# Substitutions in a minibinder against ZapA

Target, the cell division protein ZapA from Pectinatus: MENKLTIDIYGEQYPIKGDVDIEYMKELADVVDTKMRELVKKNQYLPIQRIGVLTALHLADDYFRLKKDYDDLIKLLDK

Starting design, a 70-residue minibinder: SNVTIEIDLSEYKGLSGEEAIKKAQEKAEEAEKKAKEEAKDEDEDEIEAVVRMTLLIMLSLIILFFMKNS

Predicted complex (target, then binder):
Amino acid sequence: MENKLTIDIYGEQYPIKGDVDIEYMKELADVVDTKMRELVKKNQYLPIQRIGVLTALHLADDYFRLKKDYDDLIKLLDK
Amino acid sequence: SNVTIEIDLSEYKGLSGEEAIKKAQEKAEEAEKKAKEEAKDEDEDEIEAVVRMTLLIMLSLIILFFMKNS
């Protein structure tokens, strides 16, 4: 079932949809909003676009580390 | 000039990270082109800035979606 939600990330609205629970969509939005706000506090001199880049980079780094750990585990189990 | 891009998470299911990034970029380019066709010339820099920020948010949400569903 397709769900729709308009999320708020750092004061801007983004309509999203997908075959996922509304609570899951809210969780995704909260993670991004929280990270952006943390980075703004630490980097008060950066324009908001640079904060957006940093947010995406931090999440990409987390994803690649998690994916590497998962791939390493799968390789271990195949032995 | 308001640029609104709906982010359809279902379009990214099953994609690799590279495929997802390319698709998100294509969506942003399509939205930018459409918004520029509907806007006055003096708004183009504003549209480009909004689209760039929206793409970064899309990528962040897509990355999280992959992390939570993997």
């Amino acid at each position: 079932m397709e769900n729709k939600l308009t999320i708020d990330i750092y004061g801007e609205q983004y309509p999203i949809k997908g075959d996922v629970d509304i609570e899951y969509m809210k969780e995704l939005a909260d993670v991004v909003d929280t990270k952006m706000r943390e980075l703004v506090k630490k980097n008060q001199y950066l324009p908001i676009q640079r904060i957006g880049v940093l947010t995406a980079l931090h999440l990409a780094d987390d994803y690649f580390r998690l994916k590497k750990d998962y791939d390493d585990l799968i390789k271990l189990l195949d032995k | 000039s308001n640029v609104t891009i709906e982010i359809d998470l279902s379009e990214y299911k099953g994609l690799s990270g590279e495929e997802a990034i390319k698709k998100a970029q294509e969506k942003a380019e399509e939205a930018e082109k459409k918004a520029k066709e509907e806007a006055k010339d003096e708004d183009e820099d504003e549209i480009e800035a909004v689209v760039r920020m929206t793409l970064l948010i899309m990528l962040s949400l897509i990355i999280l979606f992959f992390m939570k569903n993997s």

The site combined a strand edge with a largely hydrophobic helical surface. A binder loop paired with the backbone of target P15 and K17, while binder helix 2 lay across target residues including L28, V32, G52 and Y63. All structures and binding effects were model predictions, and experiments might show otherwise. Substitutions always refer to the binder, and each round started from the running best.

## Round 1: M53F + M67K

M53F + M67K was computed to be unfavorable. In helix 2, M53 had packed against target I48, Q49 and G52, and M67 against target D62, Y63 and L66. The variant could not be placed reliably. A rigid ring and a charged amine may have been poor replacements for flexible, nonpolar methionines.

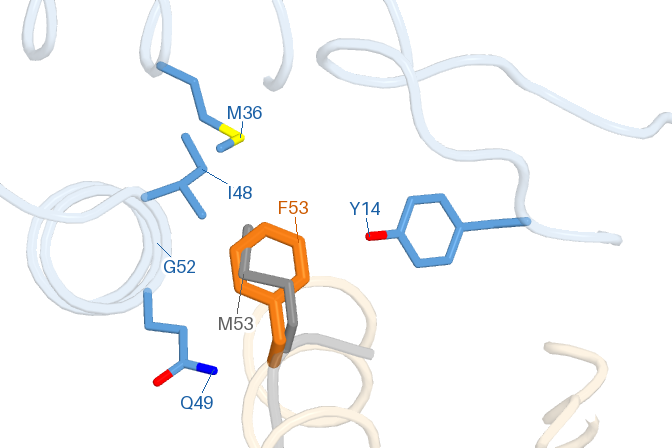
M53F with target Y14, M36, I48, Q49 and G52, showing the old side chain in gray, the new in orange and target residues in blue. Each close-up shows one of several predicted models, with close polar atoms joined by dashes; only those that persist from model to model count as bonds in the text.

## Round 2: L56I + S60I

The helix 2 pair L56I + S60I was also computed to be unfavorable. Binder L56 had rested on target G52 and V53, and binder S60 on target V32. No dependable binding geometry emerged. Isoleucine branches close to the backbone, which may have crowded this face of the helix.

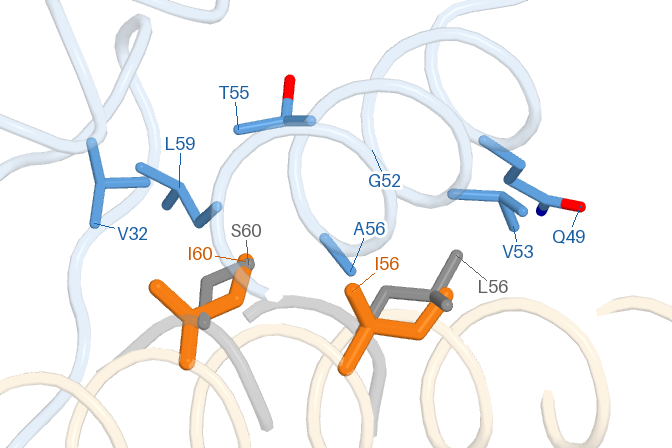
L56I + S60I with target V32, G52, V53 and neighboring residues.

## Round 3: L64A

L64A was computed to be favorable and became the running best. From helix 2, leucine had touched target L28, V31 and L59, whereas alanine reached only V31. However, binder L61 gained target I9 and V32, and binder F65 shifted from target V20 to L28. The smaller side chain probably let its neighbors settle more closely against the hydrophobic surface.

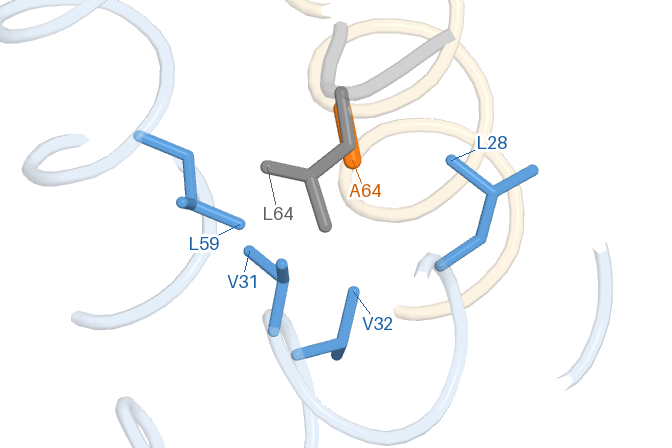
L64A with target L28, V31, V32 and L59.

## Round 4: L61W + F66V

L61W + F66V was computed to be strongly unfavorable. In helix 2, L61 had nestled among target I7, I9, L28 and V32, and F66 had met target Y63. The new complex was too uncertain to interpret. Tryptophan may have overfilled the aliphatic pocket, or valine may have fallen short of the tyrosine.

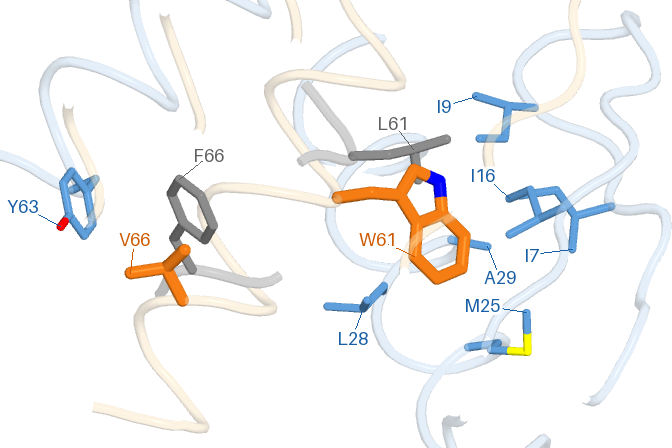
L61W + F66V with target residues including I7, I9, L28 and Y63.

## Round 5: D8E + L56K

The computed effect of D8E + L56K was strongly unfavorable. Binder loop residue D8 had lain against target K17 and near the like charge of target E2, while binder L56 had covered target G52 and V53. No reliable arrangement was obtained. Glutamate preserved the loop's charge, but lysine may have been costly to bury against a nonpolar patch.

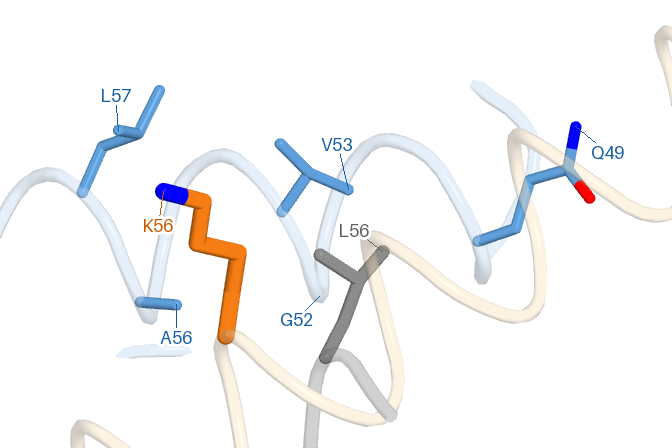
L56K with target Q49, G52, V53, A56 and L57.

## Round 6: E6I + R52M

Together, E6I + R52M were computed to be unfavorable. E6 in the binder loop had touched target P15 and formed a salt bridge with K17, and R52 in helix 2 had hydrogen-bonded to target Q49. The variant's placement was uncertain, but neither nonpolar side chain could have reproduced those polar interactions.

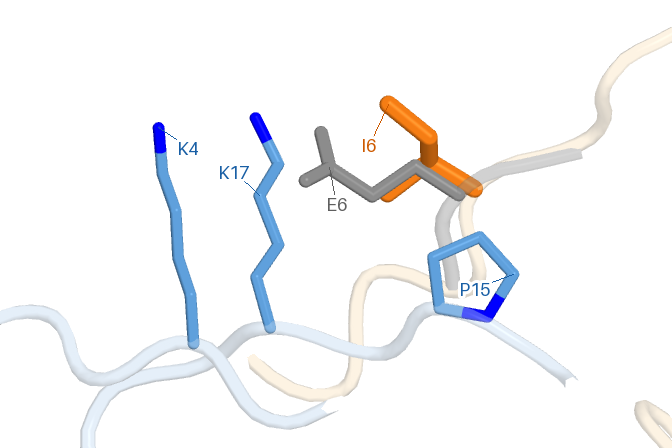
E6I with target K4, P15 and K17.

## Round 7: S10N + L59I

S10N + L59I was computed to be favorable and was carried forward with L64A. In the binder loop, serine had only grazed target K17, G18 and D19. Asparagine packed against G18 and D19 and hydrogen-bonded to both the backbone and side chain of D19. In helix 2, binder L59 had lacked a steady partner, and isoleucine just brushed target A56. The new hydrogen bonds offered a plausible explanation, although neither substitution was tested alone.

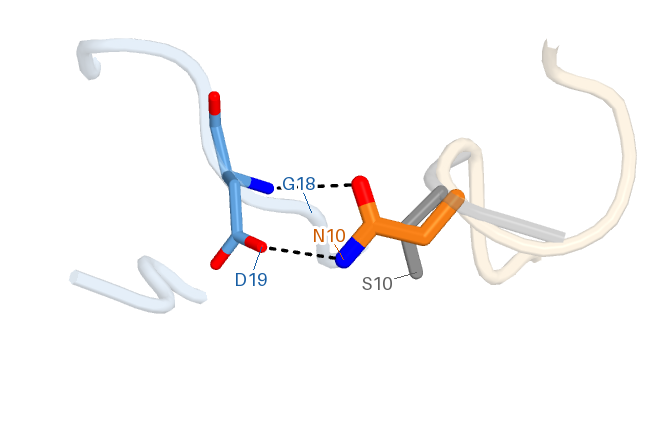
S10N with target G18 and D19.

## Round 8: I7V + L61V

I7V + L61V was computed to be highly unfavorable. Binder I7 had made backbone hydrogen bonds to target P15 and K17 and leaned on I16. Binder L61 had occupied the pocket of target I7, I9, L28 and V32. The new contacts could not be established, but shortening both side chains may have left hydrophobic space unfilled.

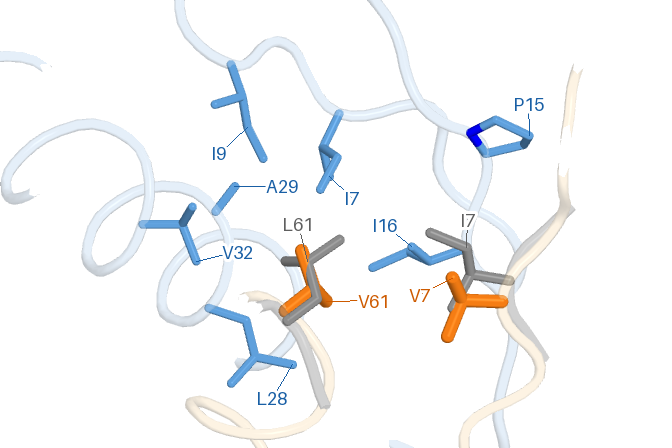
I7V + L61V with target residues including I7, I9, I16, L28 and V32.

## Round 9: L56F + K68S

For L56F + K68S, the computed outcome was again strongly unfavorable. Binder K68, at the end of helix 2, had contacted target Y24 and L28 and formed a salt bridge with E27. The variant had no trustworthy placement. Serine could not supply that charge, and phenylalanine may have been too bulky where leucine had met target G52 and V53.

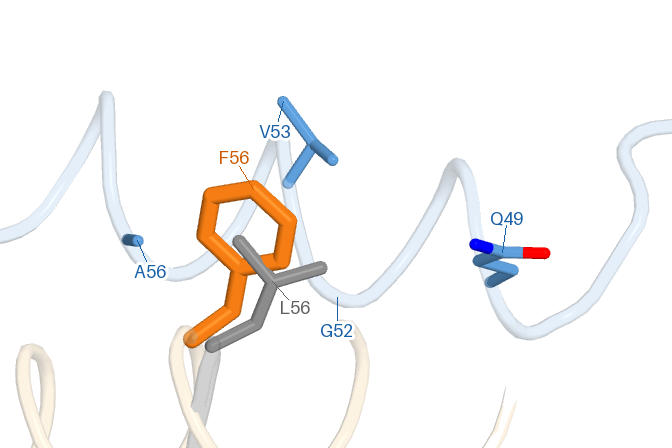
L56F with target Q49, G52, V53 and A56.

## Round 10: T54M

T54M alone was computed to be unfavorable. This helix 2 threonine had lightly touched target Y14, while methionine found no consistent partner. Adjacent binder M53 also lost target I48 and Q49, suggesting that the longer side chain disturbed local packing without adding any of its own.

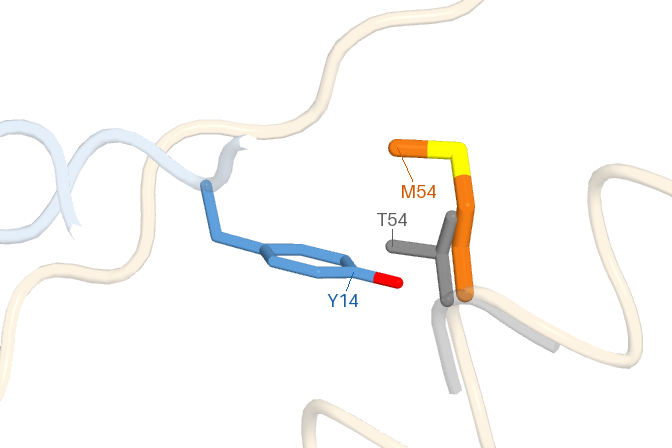
T54M with target Y14.

## Round 11: R52A + L56I

R52A + L56I was computed to be unfavorable. Isoleucine retained target G52 and V53, but alanine gave up arginine's hydrogen bond to target Q49. Binder A49 also lost its backbone hydrogen bond to that glutamine, and binder M53 and K68 lost packing against target G52 and E27, respectively. Helix 2 may have sat less snugly as a result of either substitution.

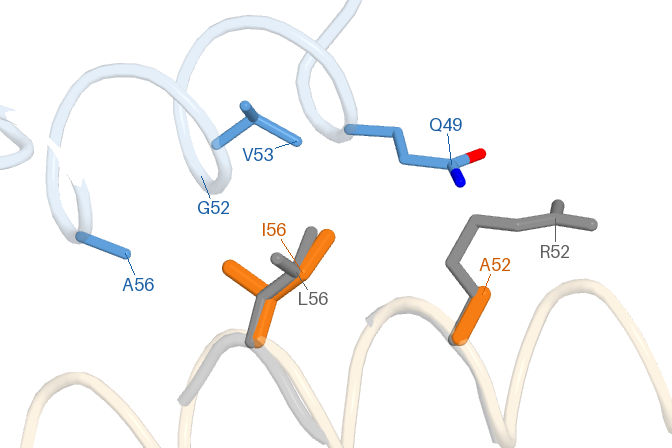
R52A + L56I with target Q49, G52, V53 and A56.

## Round 12: E6M + N69K

E6M + N69K was computed to be markedly unfavorable. Methionine lay along target P15, I16 and K17 without the former salt bridge. Near the binder's C-terminus, the hydrogen bond from position 69 to target Y24 became a backbone interaction. Binder L9 lost target L28, and binder N10 lost a hydrogen bond to target D19. These losses apparently outweighed new contacts from binder K13, G17 and E18 to target D19, Y63 and F64, respectively.

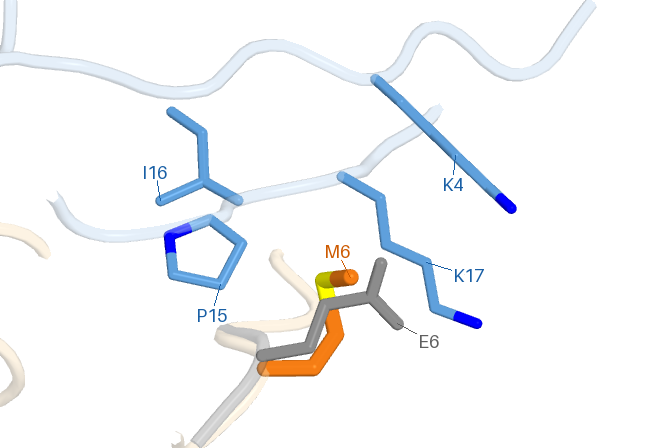
E6M with target K4, P15, I16 and K17.

## Round 13: G17L + A49K

G17L + A49K was computed to be strongly favorable, and both substitutions joined the running best. Glycine in helix 1 had made no lasting contact, whereas leucine reached target Y63 and F64. Lysine in helix 2 kept alanine's backbone hydrogen bond to target Q49, and binder M53 lost target G52. Covering the aromatic patch was a likely source of the gain, but a contribution from lysine could not be excluded.

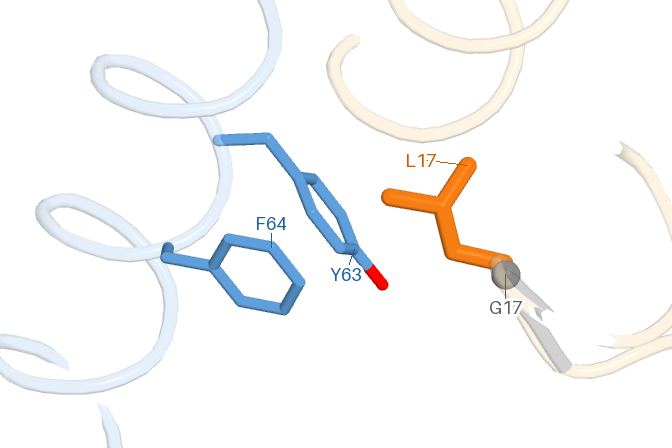
G17L with target Y63 and F64.

## Round 14: I63W + F66H

The helix 2 pair I63W + F66H was computed to be strongly unfavorable. Tryptophan kept target L59, A60 and Y63 and added F64, while histidine still met Y63. Farther away, binder L9, R52 and M53 lost packing against target L28, Q49 and I48, respectively. The larger ring may have shifted the binder, and the more polar histidine may have suited the patch less well.

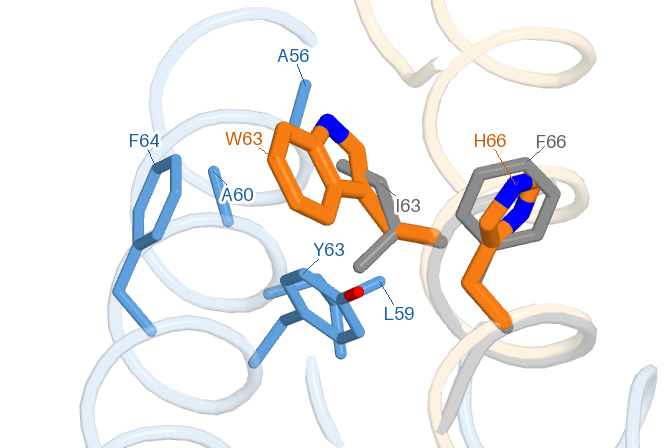
I63W + F66H with target A56, L59, A60, Y63 and F64.

## Round 15: I57F + F65A

I57F + F65A, also in helix 2, was computed to be unfavorable. Position 57 kept target I9 and Y14 and added I16 and V32, while position 65 kept target L28 but lost Y24. Binder L9 moved from target L28 to M25, binder L61 moved from target I7 to I16, and binder K49 lost its hydrogen bond to target Q49. The added packing seemingly did not offset this rearrangement and the missing aromatic contact.

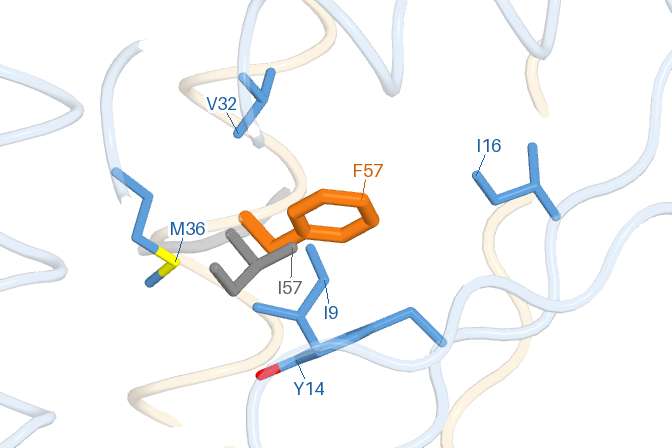
I57F with target I9, Y14, I16, V32 and M36.

## Round 16: D8A + F65V

The computed effect of D8A + F65V was strongly unfavorable. Alanine still touched target K17 but offered no opposite charge, and valine reached target L28 but not Y24. Binder L9 and R52 lost packing against target L28 and Q49, respectively, and binder N10 lost a hydrogen bond to target D19. Both smaller replacements for F65 thus lost the tyrosine contact, suggesting a role for the ring, although neither was isolated.

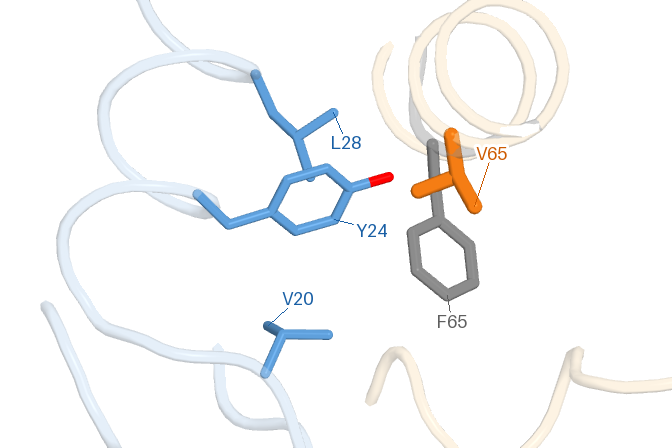
F65V with target V20, Y24 and L28.

## The best design and the target's preferences

The best design carried S10N + G17L + A49K + L59I + L64A and was computed to be far more favorable than the start, with a confidently predicted interface.

Final sequence: SNVTIEIDLNEYKGLSLEEAIKKAQEKAEEAEKKAKEEAKDEDEDEIEKVVRMTLLIMISLIIAFFMKNS

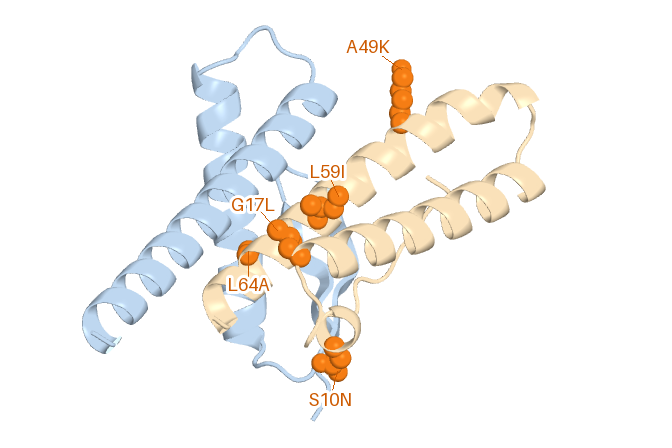
The final complex, with the target in pale blue, the binder in pale orange and side chains that differ from the start as orange spheres.

Along the target's strand edge, the predictions favored backbone pairing through binder I7 and L9, an acidic residue at position 6 beside target K17, and asparagine at 10 for target D19. On the hydrophobic surface, they favored medium-sized nonpolar side chains at binder 53, 56, 57, 61 and 63, with a small alanine at 64. Binder F65 covered target Y24, while binder L17 and F66 engaged the aromatic patch around target Y63. Binder R52, K68 and N69 supplied polar partners for target Q49, E27 and Y24, respectively.

The predictions disfavored variants that put bulky rings or a buried charge in the middle of helix 2's binding face, shortened binder L61 or F65, lengthened binder T54, or removed the salt bridges. Only L64A and T54M were tested singly, so the other preferences remained inferences from paired substitutions and modelled contacts.